# Reading a minibinder's interface with an Ig-like domain

The surface this binder covers is a patchwork of strands and loops, with tryptophan, methionine and isoleucine side chains alongside charged ones. It belongs to an Ig-like domain-containing protein from Streptosporangiaceae.

Target sequence: MVSAPVTTTPGSDPKPVKPTGDAINVHKIRWTKAKGVSKGKKVQLTWWSGVEPCTVLDRVKVKETSKKVTITLYEGASPKAKNVSCIMIAVEKTTTVKLKKSLGKRKIVDGAKS

Starting minibinder, 66 residues: DLIDYLRARANIAIAYLIQELSGKLSDRDFARLARLLRMLAEGPDSERVIREVLRQAEELIRKYAQ

All structures and binding outcomes here are computed predictions, not measurements. Each design makes replacements in the current lead, the best binder so far, beginning with the starting sequence.

## L25W and E42F

Q: The binder's loop residue Leu25 makes a backbone hydrogen bond to target Arg30, while Glu42, in helix 2, grazes target Pro10 and Gly11. Which is predicted to bind more tightly, the L25W and E42F design or the current lead?

A: The lead is, so it stays. The new design cannot be placed reliably on the target, leaving no contacts to show which aromatic replacement is responsible.

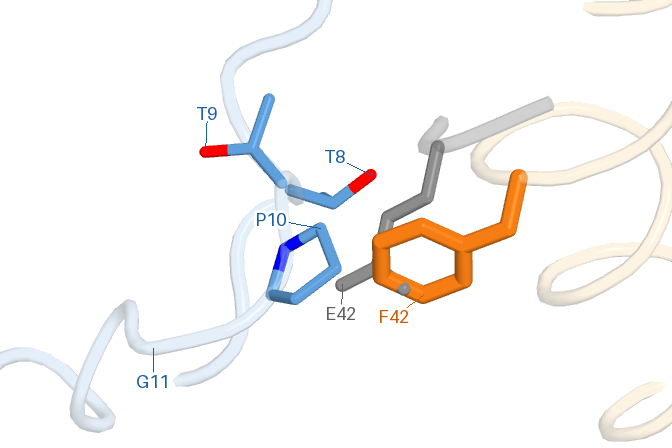
E42F near target Thr8, Thr9, Pro10 and Gly11, with the old side chain gray, the new one orange and target residues blue. Dashes in these pictures mark polar contacts in a single prediction; a bond that most other predictions lack is treated as absent in the text.

## F30R and R38N

Q: In binder helix 2, Phe30 rests against target Arg30 and Thr32, and Arg38 brushes target Trp48 and Glu92. After F30R and R38N, how well is the binder expected to bind?

A: Probably less well, and both are dropped. Its position on the target is uncertain. An arginine facing target Arg30 could trade packing for charge repulsion, though R38N may also contribute.

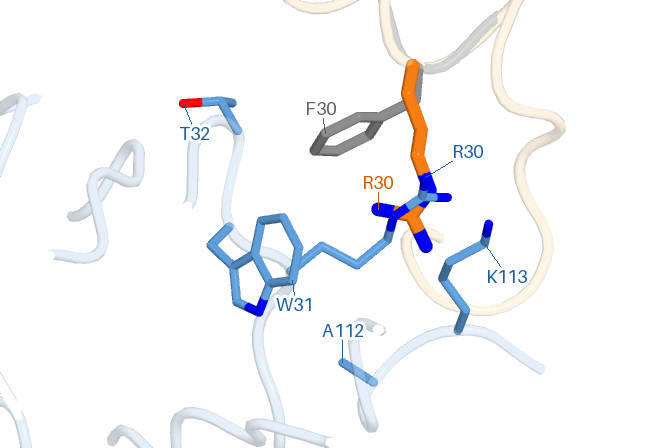
F30R, overlaid on the earlier design's pose, with target Arg30, Trp31, Thr32, Ala112 and Lys113.

## K24M and R38K

Q: Binder Lys24, in helix 1, makes a backbone hydrogen bond to target Ser114, and binder Arg38 lightly meets target Trp48 and Glu92. What is the predicted effect of K24M and R38K?

A: Likely no real change, so the lead stays. Met24 only brushes target Ser114, Lys38 skims target Trp48, and binder Ser22 stops packing against target Arg30. Neither original side chain seems essential.

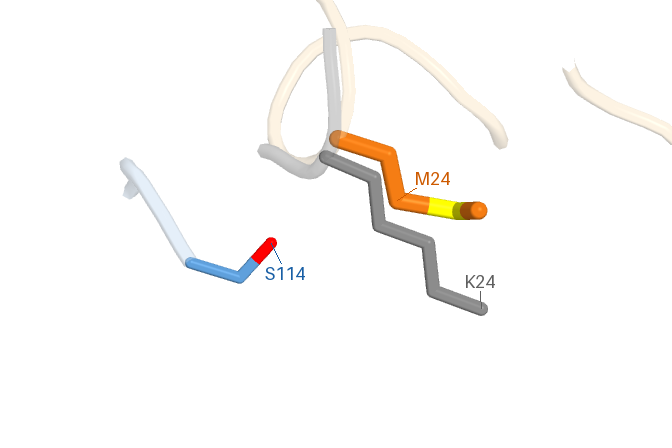
K24M beside target Ser114.

## G23T and L25M

Q: Binder Gly23, near the end of helix 1, hydrogen-bonds through its backbone to target Ser114, as binder Leu25 does to target Arg30. How do G23T and L25M affect predicted binding?

A: This design probably outperforms the lead, and takes its place. The backbone bonds persist and Thr23 adds packing against target Ala112, although binder Ser22 loses its packing against target Arg30. Threonine may fill space that glycine leaves empty, but the two replacements cannot be credited separately.

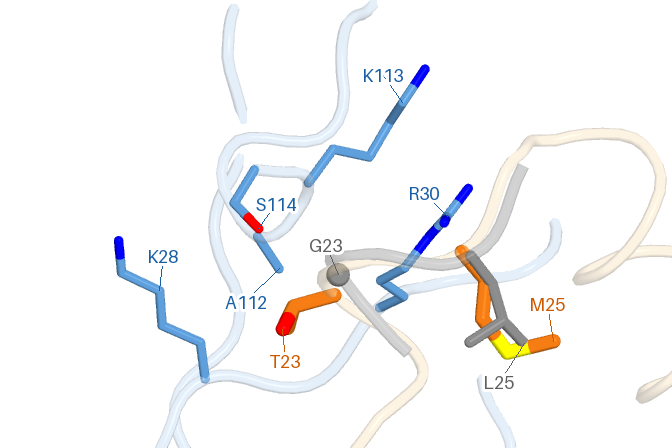
G23T and L25M with target Lys28, Arg30, Ala112, Lys113 and Ser114.

## K24R and G43P

Q: Binder Lys24 now just reaches target Ser114, and Gly43, in a binder loop, has no lasting target contact. Which is predicted to bind more tightly, the K24R and G43P design or the current lead?

A: Neither; they look equivalent, and the lead stays. Arg24 still grazes target Ser114, Pro43 meets target Pro10, and binder Thr23 reaches target Lys28. Losses along helix 2, including binder Arg38's salt bridge to target Glu92, may offset these gains.

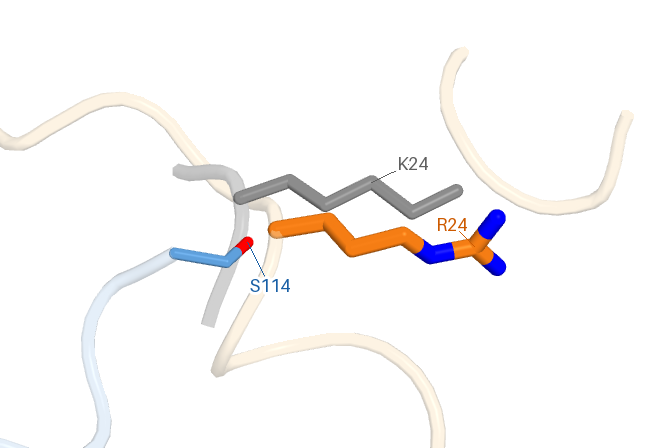
K24R beside target Ser114.

## N11I and T23F

Q: In binder helix 1, Asn11 brushes target Met88 and Ile89, while Thr23 lies against target Ala112 and bonds to target Ser114. After N11I and T23F, how well is the binder expected to bind?

A: Probably less well, so neither is kept. Ile11 packs against target Met88. Phe23 keeps the backbone bonds but leans on target Ser114 instead of Ala112. The ring may be too large for threonine's niche, though its effect is not isolated.

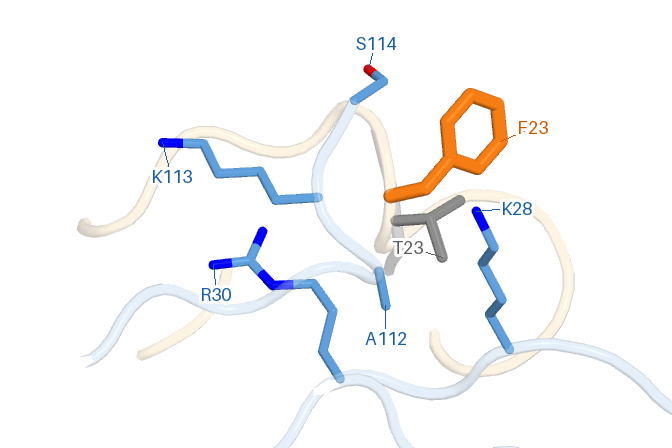
T23F with target Lys28, Arg30, Ala112, Lys113 and Ser114.

## I12L

Q: Binder Ile12, in helix 1, has slight contact with target Met88. What is the predicted effect of I12L?

A: Likely no real change, and Ile12 stays. Leucine sits more fully against Met88, but these similarly sized hydrophobic side chains appear to suit the flexible methionine equally well.

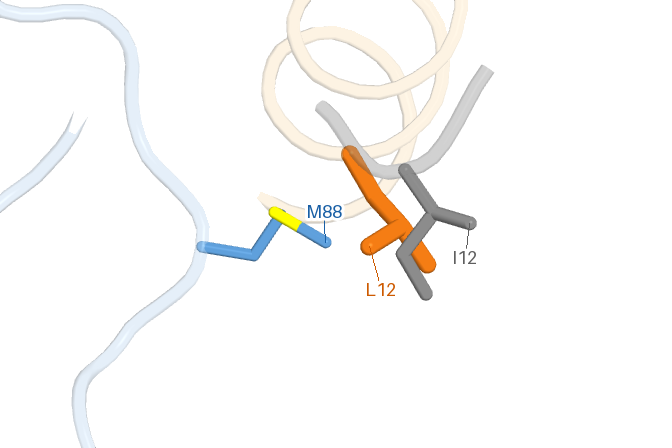
I12L beside target Met88.

## M25E

Q: The binder's loop residue Met25 hydrogen-bonds through its backbone to target Arg30. How does M25E compare with the current lead in predicted binding?

A: It probably underperforms by a wide margin, and is discarded. Glutamate might seem a natural partner for arginine, but no dependable bound arrangement emerges. One possibility is that the loop needs an uncharged side chain of moderate size to position its backbone.

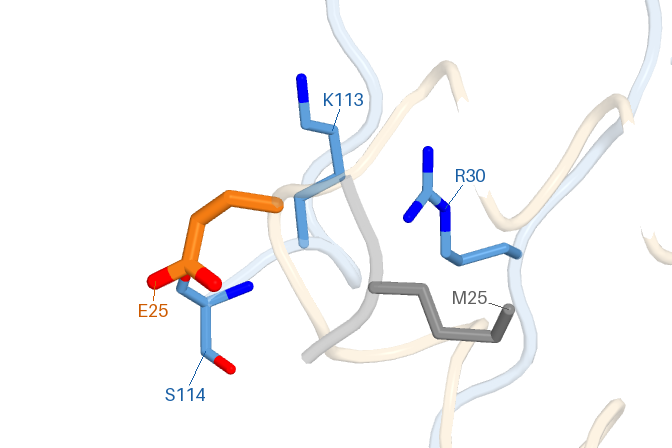
M25E, overlaid on the earlier design's pose, with target Arg30, Lys113 and Ser114.

## T23W

Q: Binder Thr23 touches target Ala112 and makes backbone hydrogen bonds with target Ser114. Which is predicted to bind more tightly, the T23W design or the current lead?

A: The lead is, and it stays. Trp23 rests on Ser114 but loses those bonds and the Ala112 contact, and binder Arg38's salt bridge to target Glu92 also goes. As the phenylalanine design suggests, a large ring seems to fit poorly here.

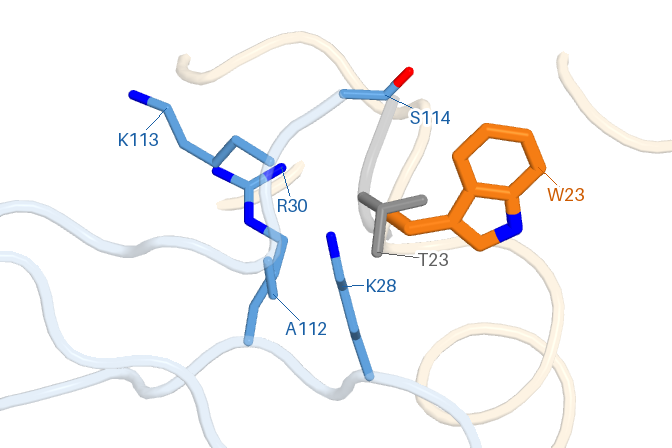
T23W with target Lys28, Arg30, Ala112, Lys113 and Ser114.

## S22W

Q: Binder Ser22, in helix 1, makes a backbone hydrogen bond to target Arg30. After S22W, how well is the binder expected to bind?

A: Probably far less well, so serine stays. The modelled complex is too uncertain to read. A backbone bond requires a close approach, which tryptophan's bulk plausibly prevents.

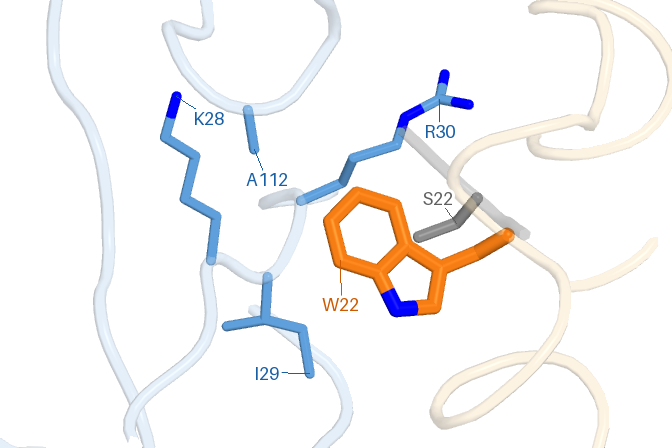
S22W with target Lys28, Ile29, Arg30 and Ala112.

## Q19S and D45Y

Q: Binder Gln19, in helix 1, skims target His27 and Ile29, while Asp45, in a binder loop, makes no consistent contact. What is the predicted effect of Q19S and D45Y?

A: Likely no real change, and neither is kept. Ser19 skims the same residues, and Tyr45 does not engage the target. Helix 2 gains contacts with target Trp31 and Trp48 and loses others with target Ala90 and Gly11, perhaps an even trade.

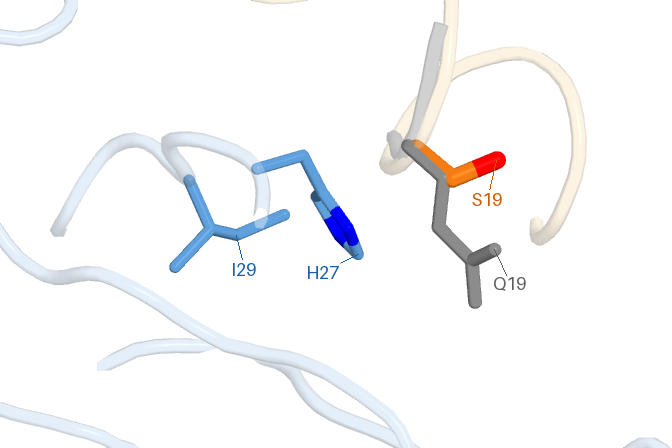
Q19S beside target His27 and Ile29.

## I14V

Q: Binder Ile14, in helix 1, has no persistent contact with the target. How does I14V compare with the current lead in predicted binding?

A: It probably outperforms it by a wide margin, and becomes the lead. Val14 also stays off the target, but binder Asn11 now packs against target Ile89, and binder Phe30 against target Trp31, while binder Leu37 leaves target Ala90. Removing one carbon may let the helices settle differently, though no direct contact explains the gain.

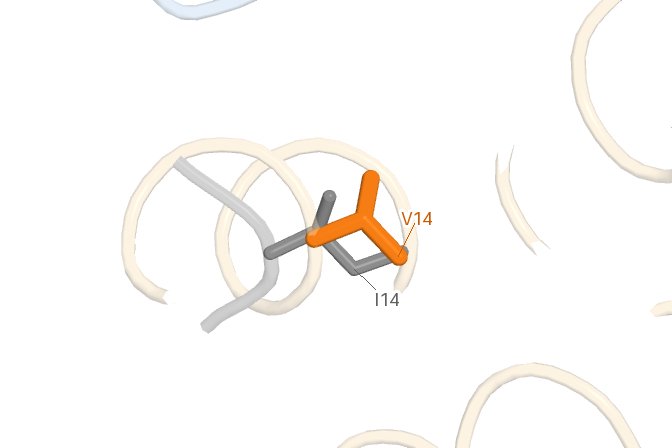
I14V, with no target residue near enough to draw.

## Q19Y

Q: Binder Gln19 now lightly touches target His27, Ile29 and Gly50. Which is predicted to bind more tightly, the Q19Y design or the current lead?

A: The lead is, so glutamine stays. Tyr19 packs against target His27, Ile29, Ser49 and Thr55 and hydrogen-bonds to the backbone of target Gly50. These added contacts do not explain the loss; fitting the ring may cost more than they return.

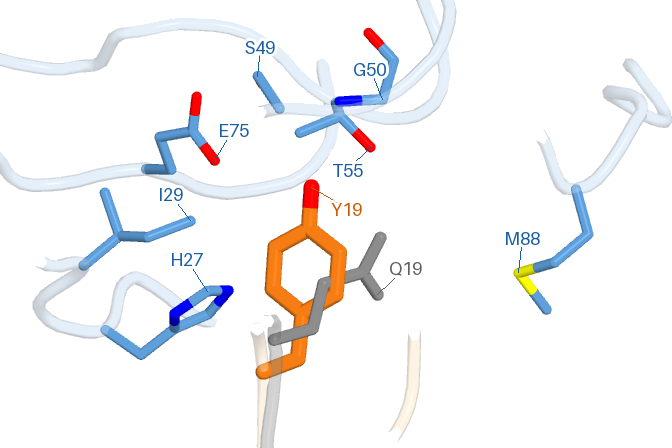
Q19Y with target residues including His27, Ile29, Ser49, Gly50 and Thr55.

## S26H

Q: Binder Ser26, in the loop between helices 1 and 2, grazes target Arg30. After S26H, how well is the binder expected to bind?

A: Probably about as well as before, and the lead is unchanged. His26 has no stable target contact, suggesting that serine's light touch contributes little.

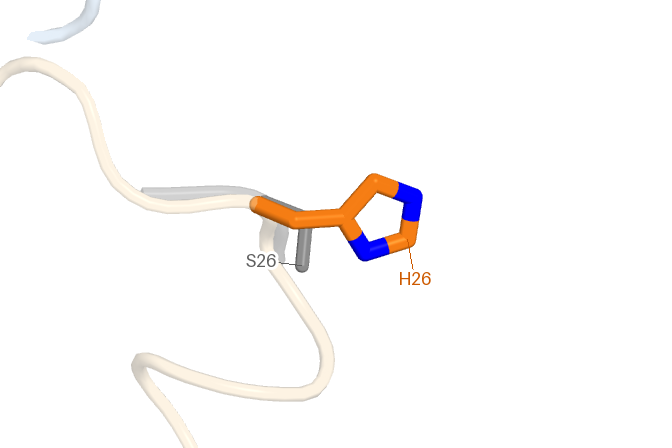
S26H, with no target residue near enough to draw.

## D27N

Q: Binder Asp27, in helix 2, forms salt bridges with target Arg30 and Lys113. What is the predicted effect of D27N?

A: Likely no real change, so aspartate stays. Asn27 hydrogen-bonds to Arg30 and lies against Lys113. A neutral polar group of similar shape apparently compensates for the missing charge.

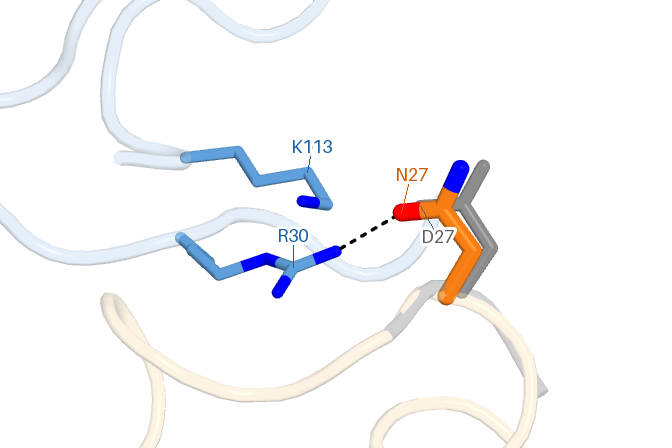
D27N with target Arg30 and Lys113.

## I18F

Q: Binder Ile18, in helix 1, sits against target Trp48. How does I18F compare with the current lead in predicted binding?

A: It probably underperforms, and is dropped. Phe18 keeps the Trp48 contact and also reaches target Ile29 and Thr32. Contacts alone do not account for the result, but the rigid ring might crowd the interface.

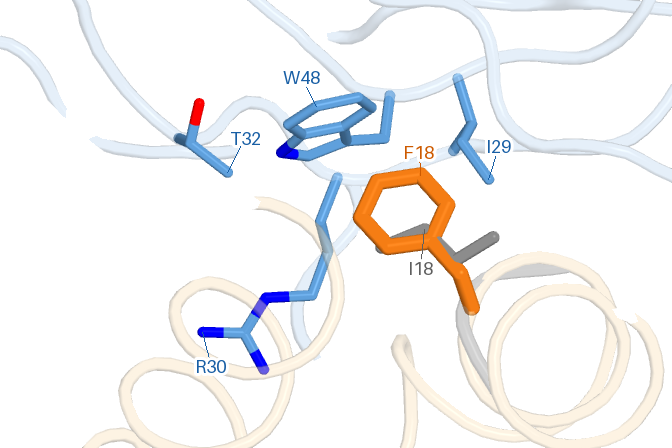
I18F with target Ile29, Arg30, Thr32 and Trp48.

## L37A

Q: Binder Leu37, in helix 2, also rests against target Trp48, a strand residue. Which is predicted to bind more tightly, the L37A design or the current lead?

A: The L37A design is, by a large margin, and it becomes the lead. Ala37 still packs against Trp48. Alanine favors helices, and its small methyl group may let helix 2 lie closer to the broad tryptophan ring.

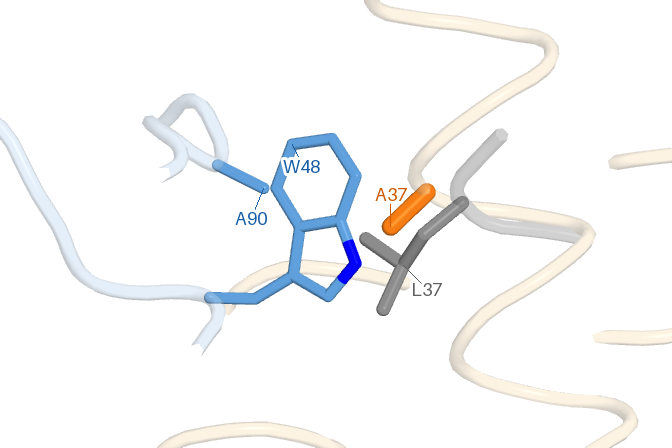
L37A with target Trp48 and Ala90.

## What this target wants from a binder

The best design overall carries I14V, G23T, L25M and L37A, and is predicted to bind far better than the starting one.

Its sequence: DLIDYLRARANIAVAYLIQELSTKMSDRDFARLARLARMLAEGPDSERVIREVLRQAEELIRKYAQ

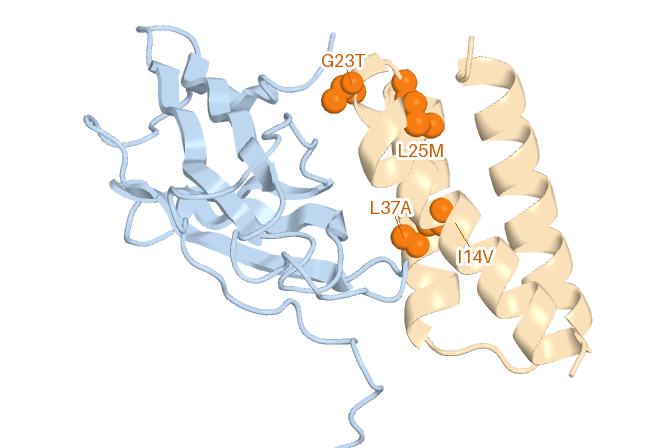
The whole final complex, with the target pale blue, the binder pale orange and side chains that differ from the start as orange spheres.

The predictions favor compact side chains against the target's hydrophobic patches. Binder Asn11, Ile12 and Ala15 cover target Met88 and Ile89, with leucine also acceptable at position 12. Binder Ile18, Ala37, Arg38 and Ala41 gather around target Trp48, and Arg38 forms a salt bridge with target Glu92. Off the interface, valine is preferred to isoleucine at binder position 14.

They also favor a close, polar fit around the end of helix 1. The backbones of binder Ser22 and Met25 bond to target Arg30, while binder Thr23 bonds to target Ser114 and nestles against target Lys28 and Ala112. Aspartate or asparagine at binder position 27 suits target Arg30 and Lys113, and binder Phe30 lays its ring against target Arg30, Trp31 and Thr32.

The predictions disfavor the aromatic replacements tried at binder positions 18, 19, 22 and 23, and glutamate at 25. On this surface, they tend to reward a modest side chain that fits over a larger one that touches more.